Swapping Residues in a Nanobody Against an Iron-Sulfur Cluster Assembly Protein

The target is the iron-sulfur cluster assembly accessory protein of Fulvivirga sediminis.

Target sequence: MDGLVPVTLTPKAVEEVKNIMTNKNIPEGYSLRIGIKGAGGCAGFTYMLGFDQKKDNDLEYKQDGIPVLVQKRETMYLLGLEVDFYEGADARGFTFVKTGENVPQ

Starting nanobody binder, numbered sequentially along the chain: QVQLQESGGGLVQPGGSLRLSCAASGSISSFNIMGWYRQTPGNQRELVATISSGGTTEYADSLKGRFTISRENAENTVYLQMNSLKPEDTAIYYCKYLEKILLFAYMEYWGQGTQVTVSS

The two are predicted to dock like this:
């Protein structure tokens, strides 16, 4: 799917990814990987992120200068995911929110 | 799997007070952060206040002193006491819930919002 962008990053998330890539010894050629941990479906998975090299089964795209990787088979689980960065007194880290989730029924 | 139910919004005169509440239900973690954000038409959602399950609070600088956030951990409910309300406080107020999923990552949930209107 040309032009598919399952996961978007906010400006705060982009800023923190750049900070990590600069300050945490991430090798040249590594990209931001966003994915899931677990089997998927309602049995339970969590979102995860890390840094990795591109593999044959990856979708790759750039967002504000950040190369992002998503496994092609995981794209359905990640559609509409927004990654932000939270920084508060008690907690610091990336946040995941699905666009359109938490709409009441 | 967290659902948020906001209440307490409405119409109030300038100088008046309102108390918002937001109850979280479902699979509630022992560590979480709850808070309030507000949004006016054509503008980005802005921070009002947050409170962690440990009781640590943060406020938007302009609102400190007029608004107070508190929570009841046993009921997973957060409250926003809004005093000395001004017309510029008119907005949709949204509850947010952050649940830790990894060492440095959180799942973010939002309520539907409750309208606060401050008008003479």
């Amino acid at each position: 799917m040309d032009g598919l962008v399952p996961v978007t990053l906010t400006p705060k998330a982009v800023e923190e990814v750049k900070n990590i890539m600069t300050n945490k010894n991430i090798p040249e050629g590594y990209s931001l990987r966003i994915g899931i941990k677990g089997a998927g479906g309602c049995a339970g998975f969590t979102y995860m992120l890390g840094f990795d090299q591109k593999k044959d089964n990856d979708l790759e795209y750039k967002q504000d200068g950040i190369p992002v990787l998503v496994q092609k088979r995981e794209t359905m689980y990640l559609l509409g995911l927004e990654v932000d960065f939270y920084e508060g007194a008690d907690a610091r880290g990336f946040t995941f929110v699905k666009t359109g989730e938490n709409v009441p029924q | 799997q967290v659902q948020l139910q906001e209440s307490g919004g409405g119409l109030v005169q300038p100088g008046g007070s309102l108390r918002l509440s937001c109850a979280a239900s479902g699979s509630i973690s022992s560590f979480n952060i709850m808070g309030w954000y507000r949004q006016t038409p054509g503008n980005q959602r802005e921070l009002v206040a947050t409170i962690s399950s440990g009781g640590t609070t943060e406020y938007a600088d302009s609102l400190k002193g007029r608004f107070t956030i508190s929570r009841e951990n046993a009921e997973n409910t957060v409250y926003l006491q809004m005093n000395s309300l001004k017309p510029e406080d008119t907005a949709i107020y949204y509850c947010k819930y952050l649940e830790k999923i990894l060492l440095f990552a959180y799942m973010e949930y939002w309520g539907q919002g409750t309208q606060v209107t401050v008008s003479s």

All structures and binding outcomes here are computed predictions, with no experiment behind them.

Step 1. What do the binder swaps F104Y and Y109Q do to binding?

Result: Predicted binding weakens, and the starting design stays. In the binder's CDR3 loop, F104 hydrogen-bonds backbone to backbone with target F94, while Y109 has no steady contact. Tyrosine could keep that bond, yet the variant has no reliable placement, which the contacts do not explain.

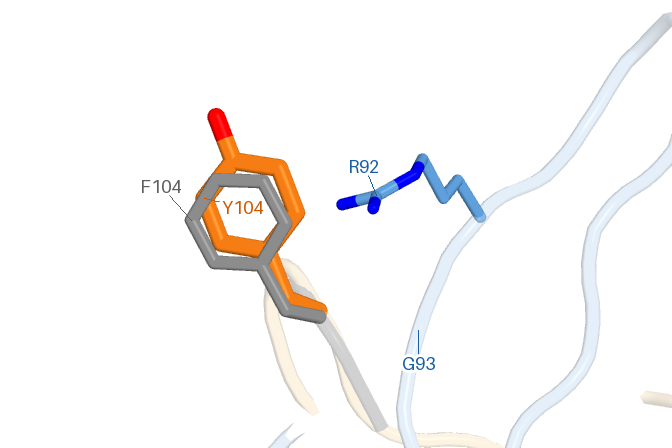
F104Y near target R92 and G93, with the old side chain gray, the new one orange and the target's residues blue. Here and below, any dashes link polar atoms that lie close in one sampled model; some don't hold up in repeat predictions, and the text doesn't count them.

Step 2. After F104Y and Y106R, does binding go down?

Result: Yes, predicted binding falls sharply, and both swaps are dropped. Binder Y106 lies against target A91, G93 and T95, its backbone bonded to target F94 and F96. The variant finds no dependable fit. F104Y alongside Y109Q costs less, hinting that flexible, charged arginine replaces this ring poorly.

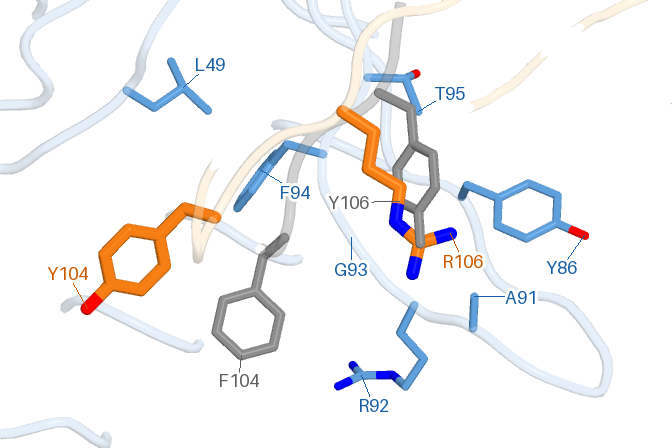
Y106R and F104Y near target Y86 and A91 through T95.

Step 3. Judge T56I with Y106F: does binding drop?

Result: No, predicted binding climbs, making this the best design so far. In CDR2, I56 gives up threonine's hydrogen bond to target D90 but still rests against it. F106 keeps the backbone bonds and covers target G93 and T95, losing A91, while binder W110 gains contact with target N102. Both swaps remove a hydroxyl, perhaps favoring nonpolar packing, though neither is tested alone.

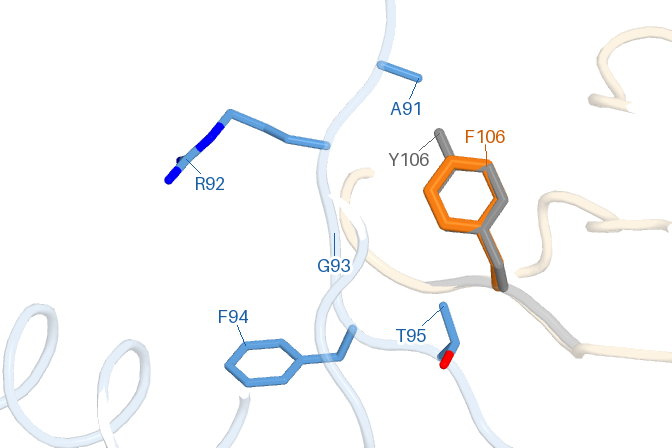
Y106F beside target A91, G93 and T95.

Step 4. How do G54R, M107E and E108V affect binding?

Result: Predicted binding strengthens, and all three carry forward. Where glycine made no steady contact, R54 forms a salt bridge with target D90 and hydrogen-bonds to its backbone. E107 keeps methionine's contact with target Y47 but loses F96.

V108 trades a hydrogen bond to target T95 for packing, loses target V97 and keeps the backbone bond to target F96. It also removes a negative charge near target D84. Binder F31 and S52 gain packing on target D90, and I56 on target A89. Better charge matching plausibly helps, but the credit is shared.

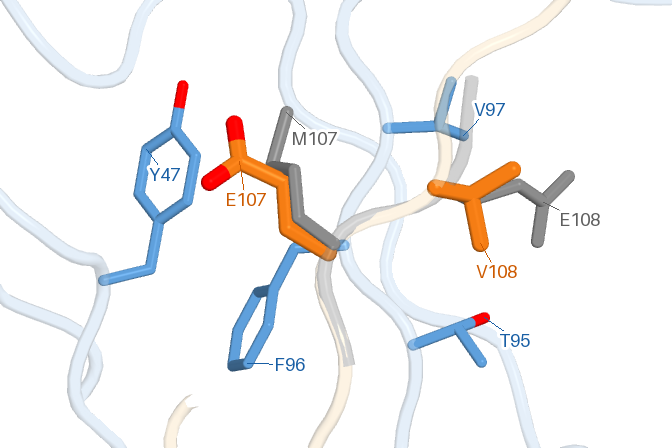
E108V and M107E beside target Y47, T95, F96 and V97.

Step 5. With R54E and L98F, is binding reduced?

Result: Yes, it is predicted to be much weaker, with no trustworthy pose, so neither swap stays. Glutamate replaces the positive partner of target D90 with a like charge, which probably repels it. Phenylalanine may also crowd target Y86, where binder L98 packs.

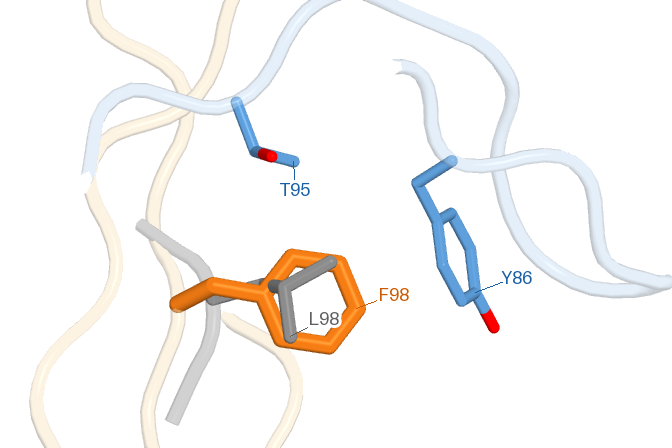
L98F near target Y86 and T95.

Step 6. Consider L102T with F106R: does binding drop?

Result: Yes, steeply in the prediction, and the pair is discarded. Binder L102 touches target M48, and F106 now covers target A91 and G93. The variant's position is uncertain, but both swaps put polar groups on contacts that probably prefer hydrophobic ones.

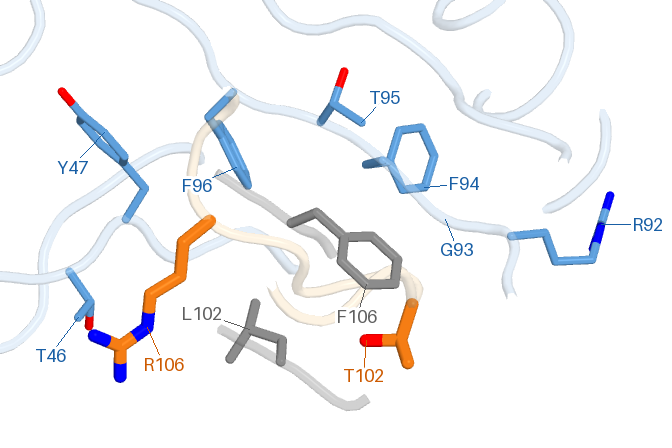
F106R and L102T laid onto the earlier design's pose, near target Y47 and G93 through F96.

Step 7. What happens to binding with R54T and L98V?

Result: Predicted binding becomes far weaker, and the best design so far stands. No convincing complex emerges. Threonine cannot make the salt bridge to target D90, and the shorter valine may fall short of target Y86.

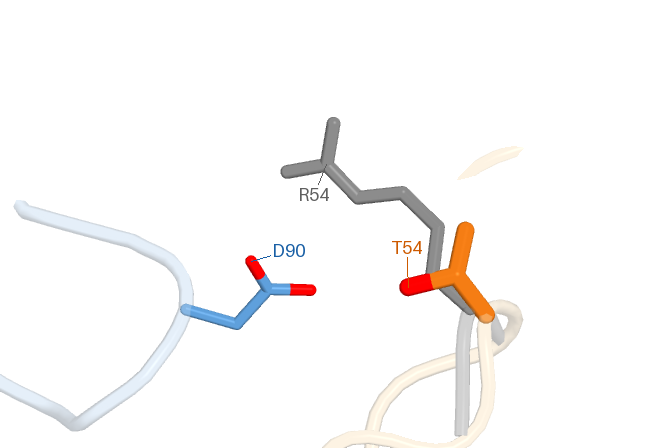
R54T laid onto the earlier design's pose, beside target D90.

Step 8. Do S52I, I56M and L102E lower binding?

Result: Yes, modelled binding falls a long way, and none is kept. Isoleucine removes the hydroxyl that binder S52 offers target D90, methionine changes the shape against target A89 and D90, and glutamate brings charge to target M48. Any of these could account for the unsettled pose.

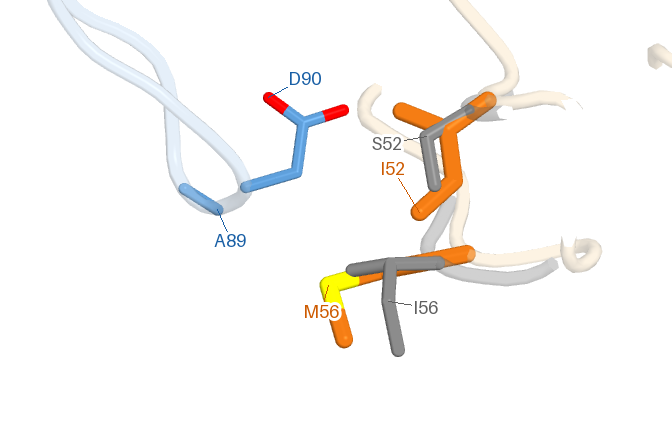
I56M and S52I beside target A89 and D90.

Step 9. Judge I56L with L98A: does binding fall?

Result: Yes, the predicted loss is large, and both are set aside. Leucine shifts the branch point of the side chain touching target A89 and D90, while alanine removes most of the one touching target Y86. With no firm placement to inspect, lost packing is only a likely explanation.

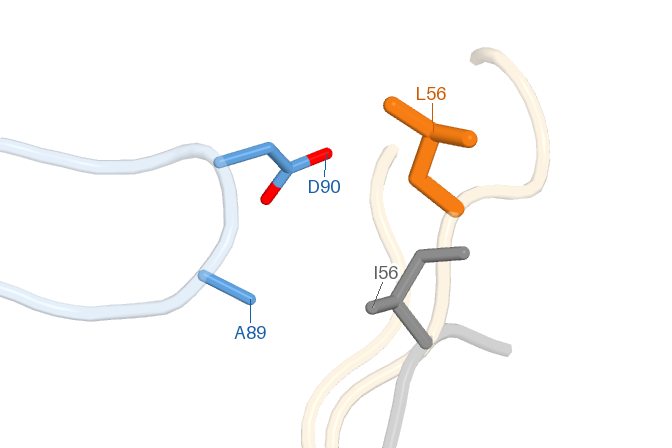
I56L beside target A89 and D90.

Step 10. What effect do I33K, S52K and I101Y have on binding?

Result: Predicted binding is much weaker, the pose is unreliable, and the swaps are dropped. Binder I33, in CDR1, contacts target Y86, S52 bonds to target D90, and I101 nestles against target Y47 and F96. Lysine might seem a good partner for aspartate, but all three replacements are larger and may not fit.

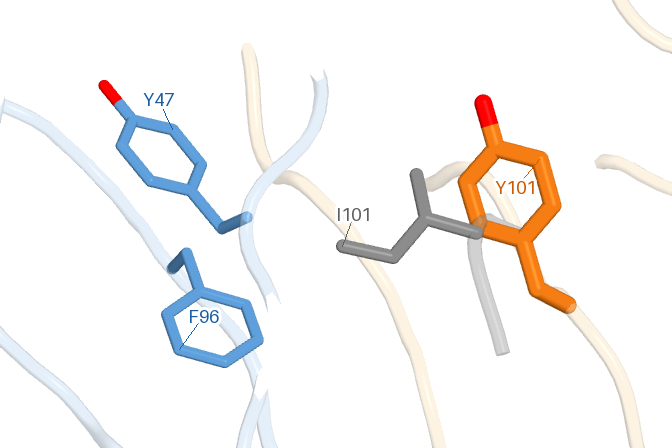
I101Y laid onto the earlier design's pose, near target Y47 and F96.

Step 11. After F31H, L102V and V108Q, does binding decline?

Result: Yes, it is predicted to decline heavily, so nothing carries forward. Binder F31 leans on target D90 and A91, L102 on target M48, and V108 on target T95. Each swap shrinks a hydrophobic side chain or makes it more polar, which may be why no clear fit appears.

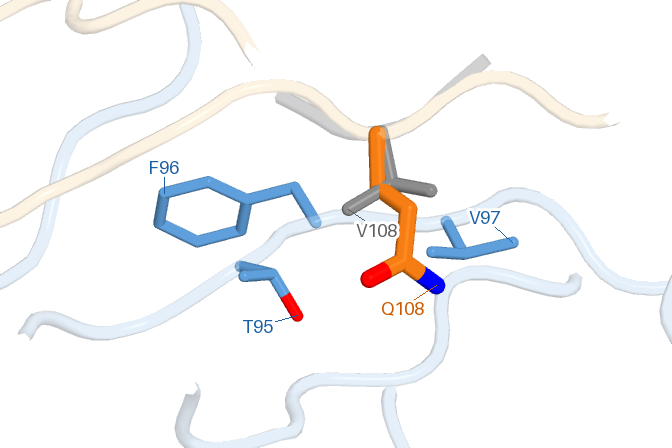
V108Q beside target T95, F96 and V97.

Step 12. Take I56R with V108Y: does binding drop?

Result: Yes, computed binding drops sharply, and the pair is left behind. The variant has no credible pose. Another arginine near target D90 offers no rescue here, and it or the bulky tyrosine by target T95 may disturb packing that compact side chains provide.

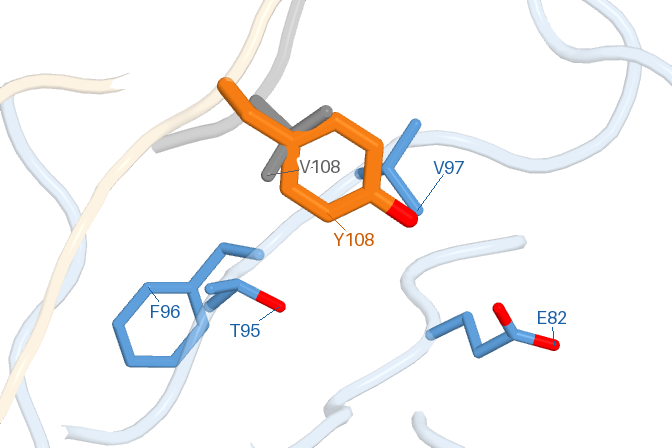
V108Y near target E82, T95, F96 and V97.

Step 13. How does binding respond to I101Y and A105E?

Result: It is predicted to become far weaker, and neither swap is retained. Binder I101 contacts target Y47 and F96, while A105 only grazes target F94 and F96. Adding bulk and charge beside these rings could explain the uncertain placement.

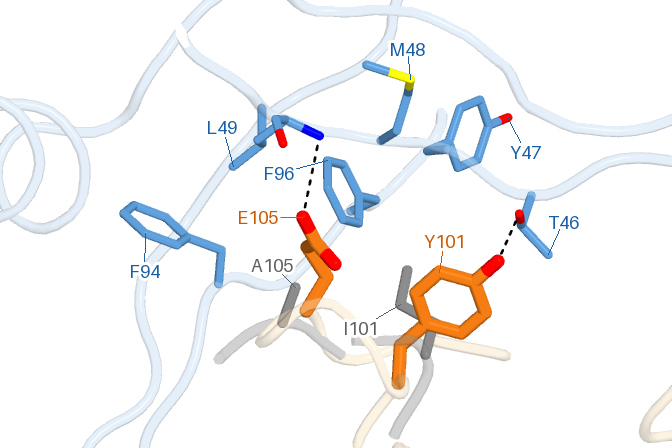
A105E and I101Y near target Y47, M48, F94 and F96.

Step 14. With F104L and F106I, does binding go down?

Result: Yes, predicted binding falls greatly, and both phenylalanines stay. Their backbones pair with the target strand, F104 at target F94 and F106 at target F94 and F96. The replacements are still hydrophobic, yet no dependable pose results, suggesting that ring shape matters at one or both positions.

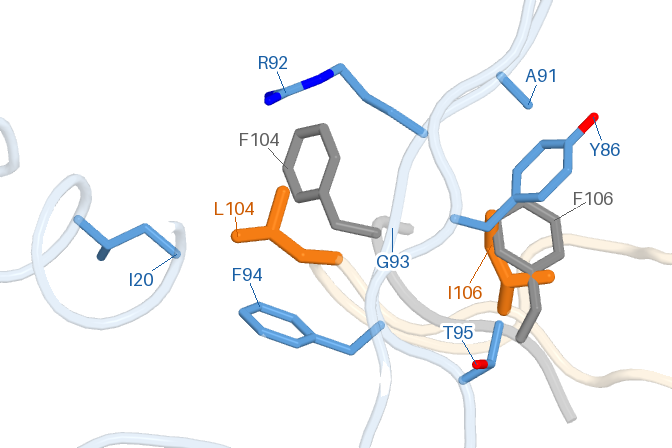
F106I and F104L near target Y86 and A91 through T95.

Step 15. Judge K100R with L103E: does binding drop?

Result: No, predicted binding rises, and this becomes the best design so far. Neither original CDR3 residue has a steady target contact. R100 now just brushes target A91, E103 still makes no lasting contact, and binder A105 settles against target F96. These small changes do not clearly explain the gain, though the loop may sit better.

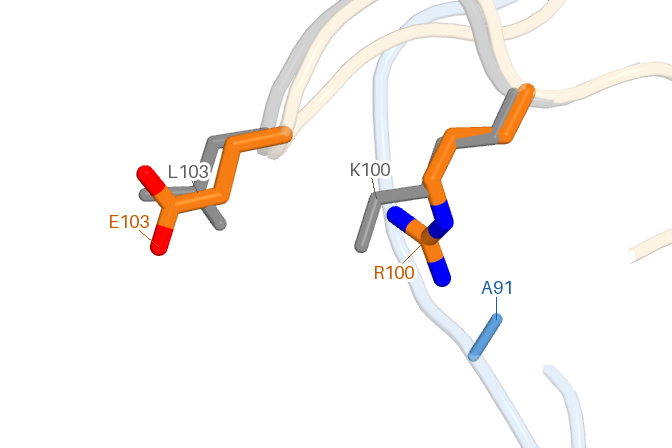
K100R and L103E, with target A91.

Step 16. What do R54I, F106W and E107D do to binding?

Result: Predicted binding weakens greatly, and all three are discarded. Isoleucine cannot keep the salt bridge to target D90, tryptophan enlarges the ring over target A91 and G93, and aspartate shortens the side chain touching target Y47. Without a reliable pose, their effects cannot be separated.

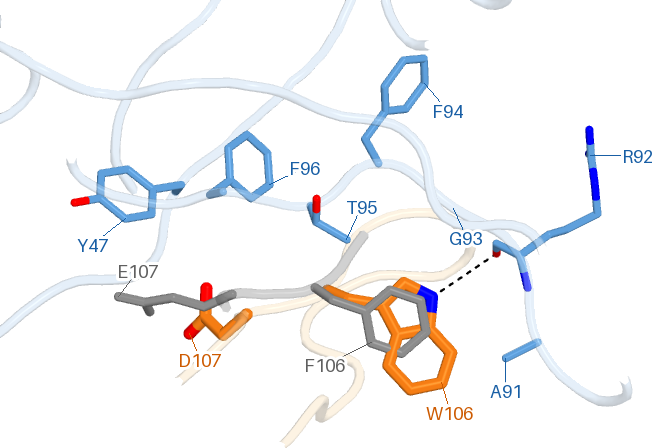
F106W and E107D near target Y47 and A91 through F96.

Step 17. After R54G, I56T and E107M, is binding lower?

Result: Yes, predicted binding is lower, so these returns to the starting residues are not kept. T56 regains its hydrogen bond to target D90 but loses target A89. M107 regains target F96, and binder F106 touches target T95. However, the salt bridge disappears, and binder F31 and S52 stop packing on target D90. The complex still forms in the model, suggesting that the grip around target D90 outweighs the recovered contacts.

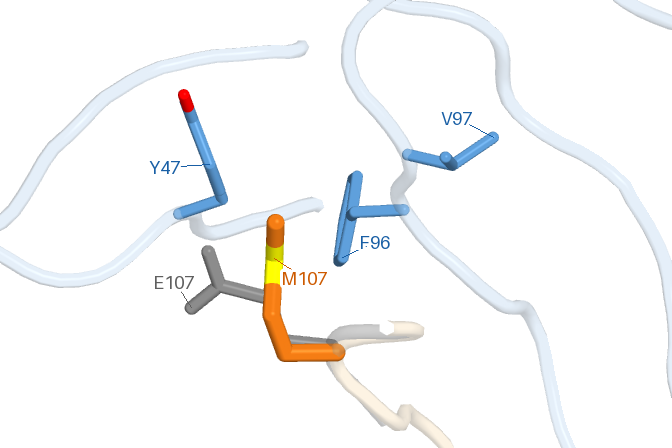
E107M beside target Y47, F96 and V97.

Step 18. Consider F31L, I56Y and I101L: does binding fall?

Result: Yes, the prediction is far weaker, and none is adopted. The swaps remove a ring beside target D90 and A91, add one beside target A89, and reshape the contact with target Y47 and F96. No secure placement is found, perhaps because shape matters as much as hydrophobicity.

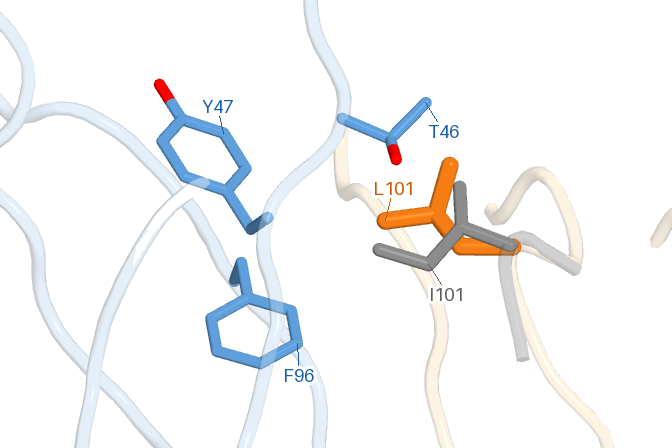
I101L near target T46, Y47 and F96.

The best design overall comes from step 15 and carries G54R, T56I, K100R, L103E, Y106F, M107E and E108V. Its modelled interface is confident, and its predicted binding is far better than the starting design's.

Final sequence: QVQLQESGGGLVQPGGSLRLSCAASGSISSFNIMGWYRQTPGNQRELVATISSRGITEYADSLKGRFTISRENAENTVYLQMNSLKPEDTAIYYCKYLERILEFAFEVYWGQGTQVTVSS

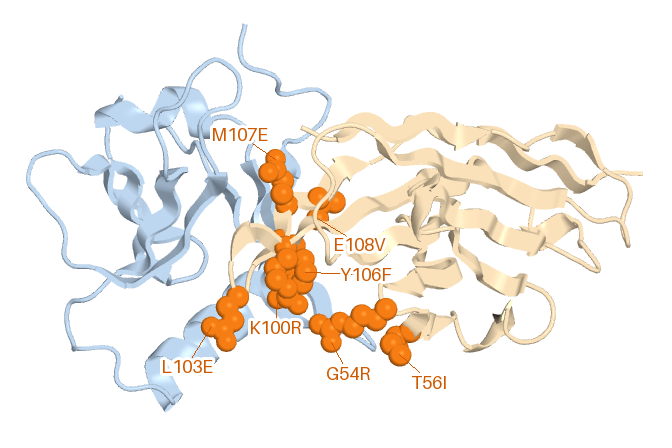
The whole final complex, with the target pale blue, the binder pale orange and side chains that differ from the start as orange spheres.

The predictions favor a CDR3 whose backbone at binder positions 104, 106 and 108 pairs with target F94 and F96, with phenylalanine at 104 and 106 and compact, uncharged valine at 108. Around it they favor hydrophobic packing: binder I33 and L98 on target Y86, I101 on target Y47 and F96, L102 on target M48, and small A105 on target F94 and F96. Binder E107 also rests on target Y47.

At the target's A89 and D90 loop, they favor positive R54, a small hydrogen-bonding S52, and packing from F31 and I56, with binder E58 bonding to the backbone of target A89. They disfavor negative charge facing target D84 or D90, charge on most hydrophobic contacts, and resized or reshaped packing residues. Because every step combines swaps, these preferences are firmer as a pattern than at any single position.